Fitting a nanobody to a DksA/TraR zinc finger protein

How can a binder grip a surface where charged side chains crowd around small nonpolar patches? Covering a charge strips away its water, a cost that well-placed polar partners must repay. This site, on a zinc finger DksA/TraR C4-type domain-containing protein from the Patescibacteria group, offers helical lysines, an aspartate and a histidine beside a loop bearing valine, leucine and glutamines.

Target sequence: MTIDYQHFKEKLEKEKKLLEEELEKVGRRNPDNPSDWEATPPADRDSSSQADENIAADNIEAYENNEAILNTLETRYNDLKSGLDKIKHGVYGLCQVCQEEIEAERLEANPSARTCKQHME

Starting nanobody: QVQLQESGGGLVQPGGSLRLSCAASGFTLSDYSISWVRQAPGEGREWVSYINALDGGTYYARSVKGRFTIARDNVKNTLYLLMDSLKSDDTAVYYCARSNPDEDVDEPPGHWGQGTQVTVSS

Predicted complex (target, then binder):
Amino acid sequence: MTIDYQHFKEKLEKEKKLLEEELEKVGRRNPDNPSDWEATPPADRDSSSQADENIAADNIEAYENNEAILNTLETRYNDLKSGLDKIKHGVYGLCQVCQEEIEAERLEANPSARTCKQHME
Amino acid sequence: QVQLQESGGGLVQPGGSLRLSCAASGFTLSDYSISWVRQAPGEGREWVSYINALDGGTYYARSVKGRFTIARDNVKNTLYLLMDSLKSDDTAVYYCARSNPDEDVDEPPGHWGQGTQVTVSS
């Protein structure tokens, strides 16, 4: 194994932590399933007041924006988690198609890469 | 209680086939990445095959690629290793191993079965 697992573990962990900070801006971990994220509801609404329809509409739009951002971030977050799991099992950095080591420069640019340059999608 | 139980090992002639089973209890198999790992007498552990829960990717050690197939049966909550074209070098105790569900960063797989012996002899 020529791939430096410690280097890429640290790189994946750093990126995962940064992404968790972004996820917390638009969502929170599901308390019943901490591996999932759910969009953060907008600021509390006074549901008893009809005079706040503009506030309610703004809150719905912010919530929808948070969901869209969350979906994009969650995809990347799951890619990082998959890479760390592969390190845990001793298979990180192998091409999913040919099982040869993924090029170091490709892993450096994208630590979540699943395929070598020959088998890139 | 998380448990993994391997079975299906035995004595087989070179060129033969076996199907190993890893029955899981206490958790849903498809939610976790699982490895097959083997250990020959007097040697360290060698990973054999792996399936990733999140992306479904399957991986095989070069020494077994093309001969072994990892598969899951979610109804039976059982992982299989289908071994074809067996060679004397495949003689080992075979284990399945699962990741620790509350740690996604630093821990090696925390749950292992007790193993099943595969012996390939002429």

All structures and binding effects here are computed, and none was measured. Numbering runs sequentially along each chain, without an antibody scheme. Each variant is built on the parent, the best design so far.

Problem: What does p.Tyr50Glu, in the binder's CDR2 loop, do?

Solution: It is predicted to weaken binding greatly. Tyr50 hydrogen-bonds to target Asp85 and rests against Lys86, His89 and Val91. Glutamate cannot be placed reliably, but losing the ring and bringing an acid near Asp85 are plausible costs.

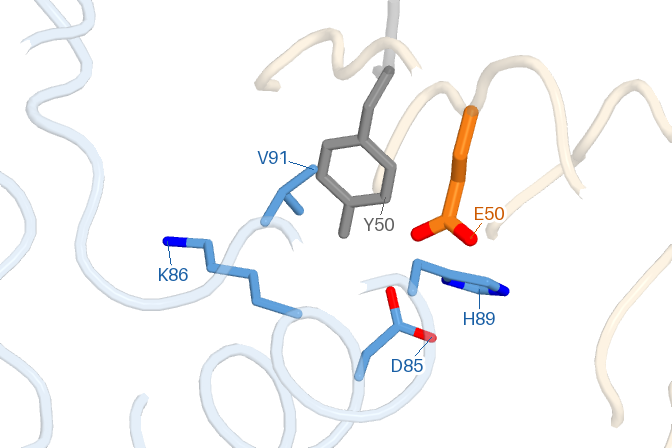
Substitution p.Tyr50Glu, with the old side chain gray, the new one orange, and target Asp85, Lys86, His89 and Val91 blue. These views use one predicted model apiece and draw its polar contacts as dashes; the description keeps to bonds found in a majority of the models.

Problem: How does the uncharged p.Tyr50Leu fare?

Solution: It comes out behind in the prediction. Leucine's placement is uncertain. It has neither a ring nor a hydroxyl for target Asp85, which suggests that hydrophobicity alone is insufficient here.

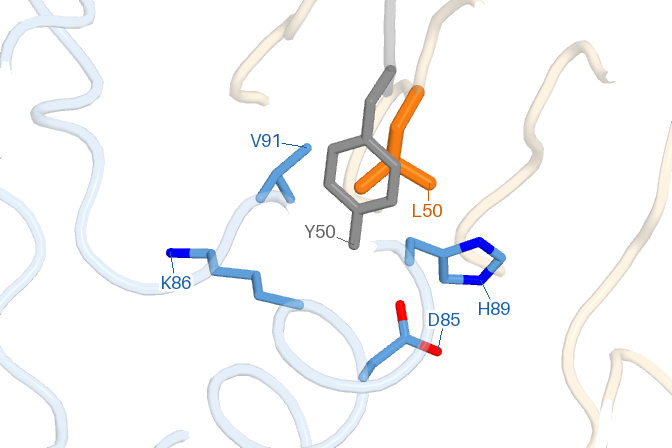
Substitution p.Tyr50Leu beside target Asp85, Lys86, His89 and Val91.

Problem: What follows from p.Gly57Ala in CDR2 with p.Asn100Ser in CDR3?

Solution: The pair is expected to enhance affinity, and this variant becomes the parent. Gly57 only grazes target Gln96, whereas alanine, with its added methyl, packs there. Binder position 100 trades a faint contact with target Lys88 for one with Asp85, and binder Tyr59 gains a hydrogen bond to the backbone of target Leu94. Either substitution could be responsible.

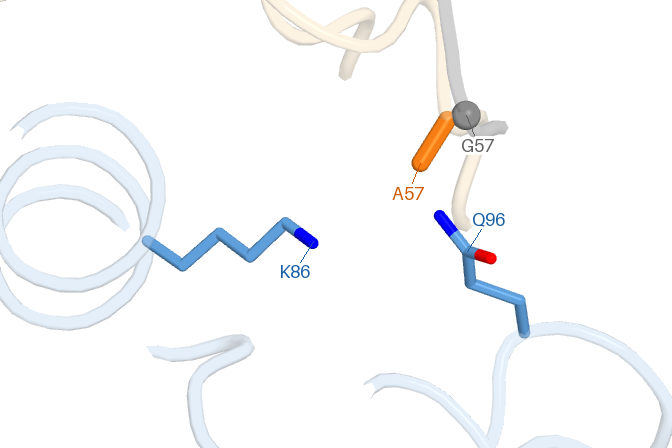
Substitution p.Gly57Ala with target Lys86 and Gln96.

Problem: What happens with a larger ring in CDR2, p.Tyr50Trp?

Solution: This is predicted to destabilize the complex. No dependable structure shows why, though tryptophan lacks the hydroxyl that tyrosine offers target Asp85.

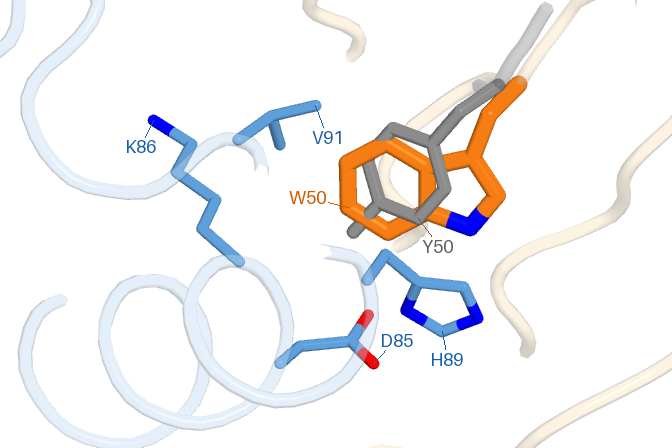
Substitution p.Tyr50Trp near target Asp85, Lys86, His89 and Val91.

Problem: How do p.Tyr50Lys and p.Asp55Glu, both in CDR2, fare together?

Solution: The variant falls far behind in the prediction. Besides removing the tyrosine, it alters Asp55, which hydrogen-bonds to target Ser82 and forms a salt bridge with Lys86. Glutamate keeps the charge but may overreach. Neither new side chain is placed with confidence, and their effects cannot be separated.

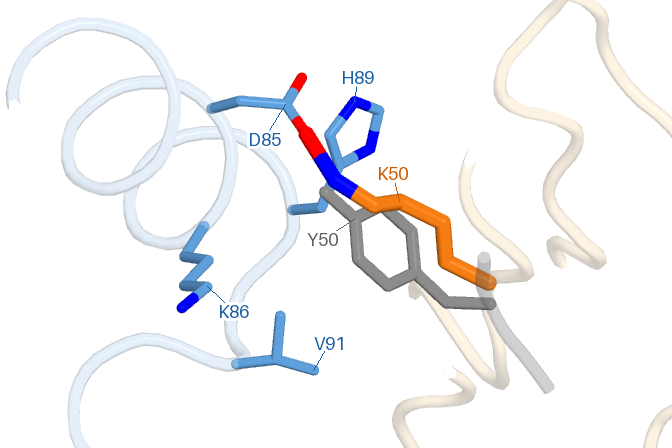
Substitution p.Tyr50Lys among target Asp85, Lys86, His89 and Val91.

Problem: What is the effect of p.Pro109Tyr in CDR3?

Solution: It is predicted to strengthen binding greatly, and joins the parent. Proline merely brushes target Lys88 and His89, while tyrosine lies against His89, a good partner for an aromatic ring. Binder Ser99 gains a hydrogen bond to target Asp85, and the binder's Ser100 backbone gains one to Lys88, perhaps because the loop resettles. These gains apparently outweigh three binder losses: Ser35's hydrogen bond to target His89, Tyr59's packing against Lys86 and Glu103's salt bridge with Lys88.

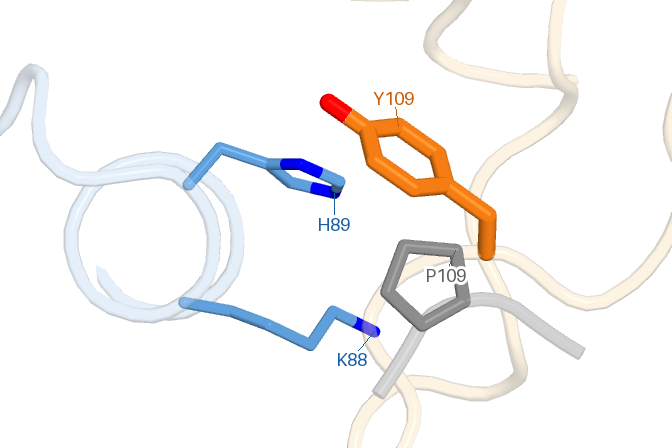
Substitution p.Pro109Tyr with target Lys88 and His89.

Problem: What comes of p.Ala57Gly in CDR2 with p.Tyr109Ile in CDR3?

Solution: Affinity is expected to drop sharply. Glycine gives up most of the contact with target Gln96, while isoleucine still meets His89 and adds Lys88. Hydrogen bonds shift: those to target Leu94 and Lys88 from binder Tyr59 and Ser100 vanish, and others form to target His89, Gln99 and Lys86. The missing methyl, the missing ring or both may matter.

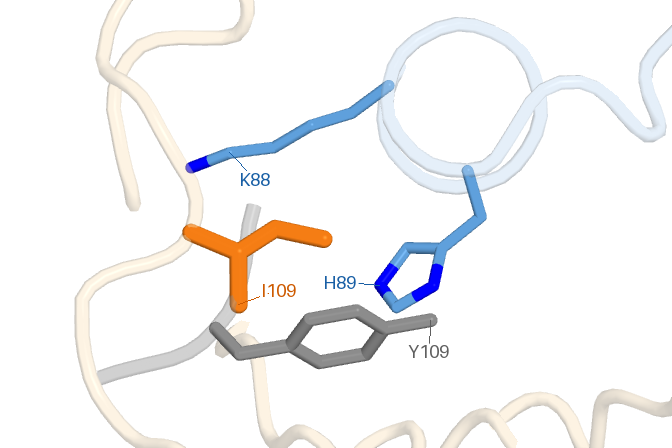
Substitution p.Tyr109Ile with target Lys88 and His89.

Problem: What if p.Tyr50Trp in CDR2 accompanies p.Pro101Lys in CDR3?

Solution: Together they are predicted to destabilize the complex greatly. Tryptophan covers tyrosine's patch without hydrogen-bonding to target Asp85, which also loses its bond from binder Ser99. Pro101's backbone bond to target Lys88 gives way to glancing contacts with target Asn33 and Ser35. Tryptophan alone trailed an earlier parent, so it probably contributes.

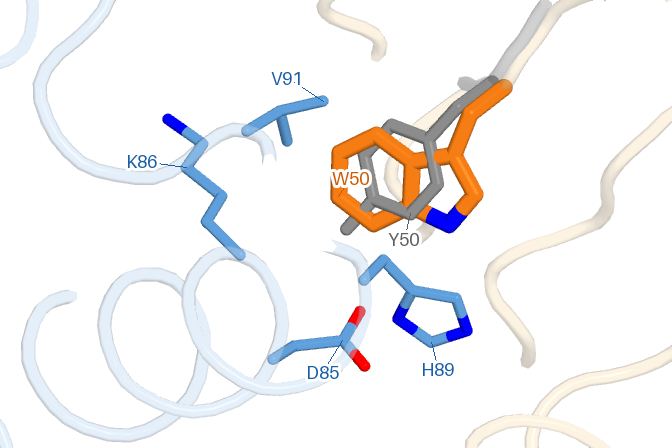
Substitution p.Tyr50Trp beside target Asp85, Lys86, His89 and Val91.

Problem: What does removing a CDR3 charge through p.Asp102Gln do?

Solution: Predicted binding is essentially unchanged, so the parent stays. Aspartate skims target Lys16, Lys81 and Lys88. Glutamine makes a backbone hydrogen bond to Lys88, and binder Asp104 gains a salt bridge with target Lys9, yet these additions bring no evident benefit.

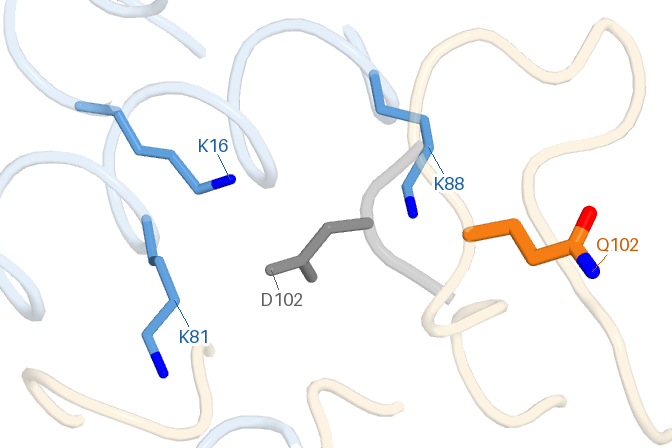
Substitution p.Asp102Gln near target Lys16, Lys81 and Lys88.

Problem: How does p.Pro108Tyr in CDR3 compare with the parent?

Solution: The prediction puts it behind. Tyrosine keeps proline's contact with target Lys88 and also reaches His89, but binder Ser99 loses its hydrogen bond to target Asp85. Proline's rigidity may help shape the loop.

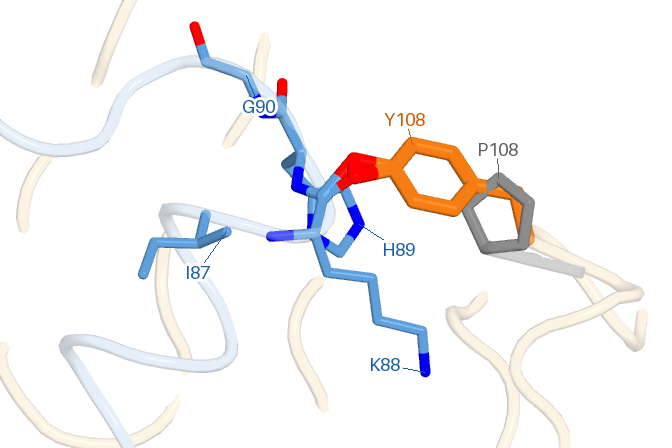
Substitution p.Pro108Tyr with target Ile87, Lys88, His89 and Gly90.

Problem: What results from p.Tyr59Leu in CDR2 with p.Val105Met in CDR3?

Solution: They are expected to reduce affinity. Leucine retains target Val91 and Gln96 but loses Gln99 and Leu94, including the hydrogen bond to Leu94's backbone. Methionine settles against target Lys9 and Lys88, which valine scarcely reaches. The lost tyrosine contacts are a plausible cause, though no variant isolates them.

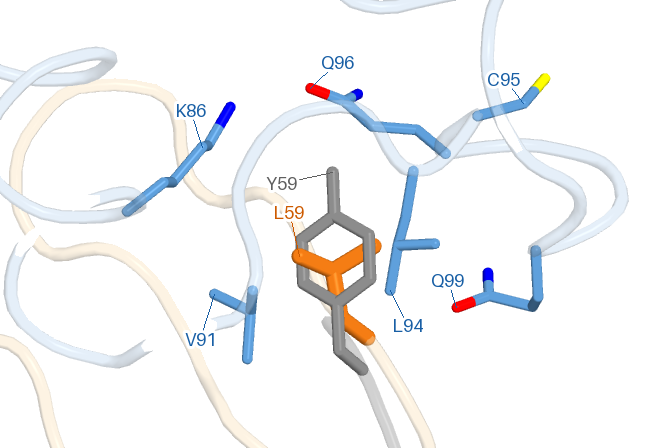
Substitution p.Tyr59Leu near target Val91, Leu94, Gln96 and Gln99.

Problem: What does an extra methyl in CDR1, p.Ser33Thr, do?

Solution: It is predicted to weaken binding. Threonine preserves serine's hydrogen bond to target Asp85 and adds packing against Asp85 and His89, but binder Ser99 loses its own bond to that aspartate. The methyl may crowd this polar cluster.

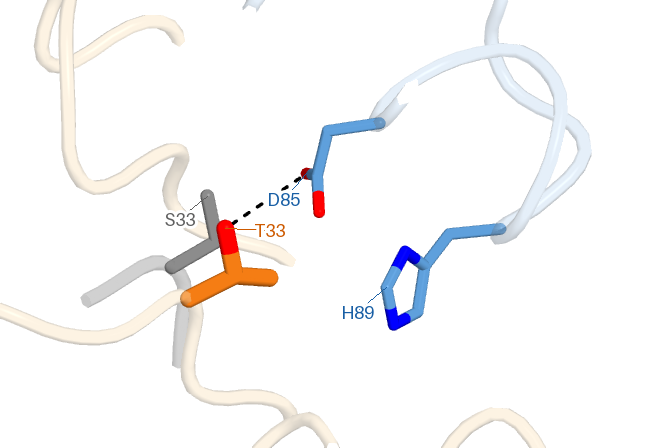
Substitution p.Ser33Thr with target Asp85 and His89.

Problem: How does p.Ser33Met in CDR1 fare with p.Tyr50Asn in CDR2?

Solution: A large loss of affinity is predicted. Both positions stop hydrogen-bonding to target Asp85. Methionine lies against Asp85, Lys86 and His89, while asparagine hardly reaches His89 and Val91. Binder Asn52 and Leu54 also lose contacts. Covering the aspartate while removing its partners is probably costly.

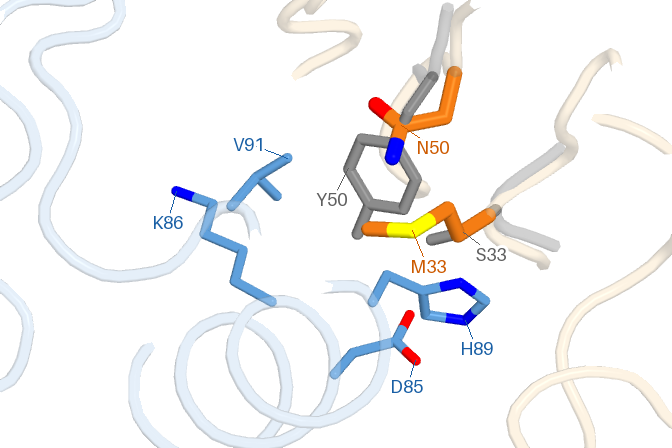
Substitutions p.Tyr50Asn and p.Ser33Met with target Asp85, Lys86, His89 and Val91.

Problem: What about p.Leu54Met in CDR2?

Solution: It comes out about level in the prediction and is not kept. Leucine touches target Asn78, Lys81 and Ser82, and methionine retains all but Lys81, suggesting some tolerance here.

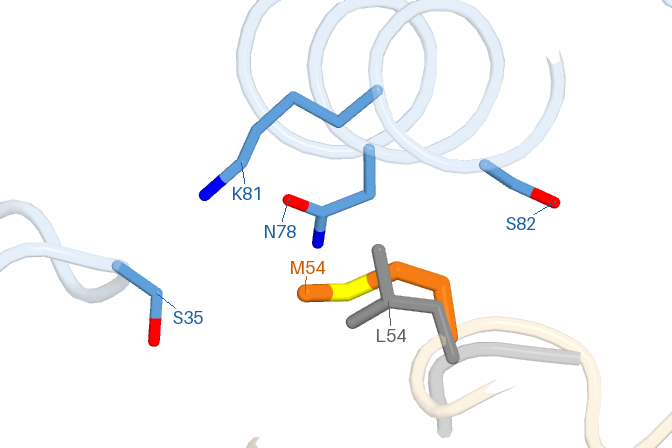
Substitution p.Leu54Met near target Ser35, Asn78, Lys81 and Ser82.

Problem: What do p.Thr58Leu in CDR2 and p.Tyr109Phe in CDR3 do together?

Solution: They are predicted to weaken binding greatly. Position 58 moves its light contact from target Gln96 to Gln99. Phenylalanine still rests on target His89, which regains its hydrogen bond from binder Ser35. These contacts do not explain the loss, and neither substitution can be singled out.

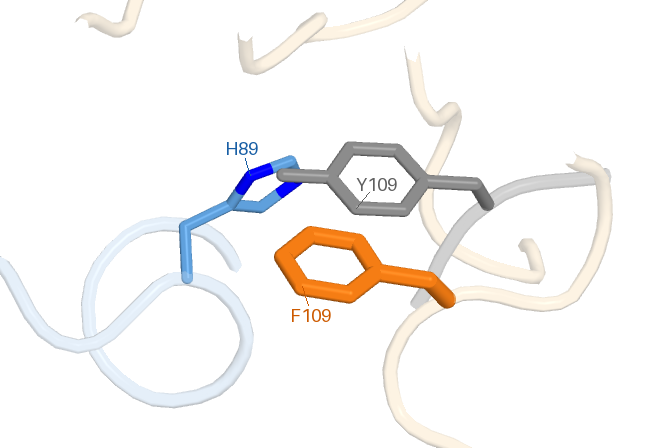
Substitution p.Tyr109Phe with target His89.

The best design carries p.Gly57Ala, p.Asn100Ser and p.Pro109Tyr. It comes out far ahead of the start in the prediction, with moderate confidence in its modelled interface.

Final nanobody: QVQLQESGGGLVQPGGSLRLSCAASGFTLSDYSISWVRQAPGEGREWVSYINALDGATYYARSVKGRFTIARDNVKNTLYLLMDSLKSDDTAVYYCARSSPDEDVDEPYGHWGQGTQVTVSS

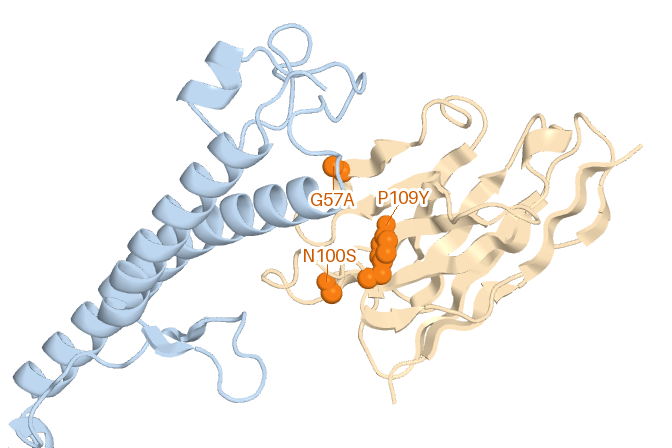
The final complex, with the target pale blue, the binder pale orange and side chains differing from the start as orange spheres.

The predictions favor a binder that surrounds target Asp85 with hydroxyls and lays aromatic rings against His89. Binder Tyr50 does both, and every variant replacing it falls behind. Small serines at binder positions 33 and 99 complete the polar cluster, while Tyr109 supplies another ring.

Around this core, the favored design pairs binder Asn52 and Asp55 with target Ser82 and Lys86, and sets binder Trp47, Ala57 and Tyr59 along the target loop from Val91 to Gln99. Binder Ser100, Pro101 and Pro108 hold target Lys88 through hydrogen bonds and packing. The predictions discourage charge at position 50, extra bulk at 33 or 108, and added packing that costs target Asp85 a hydrogen bond.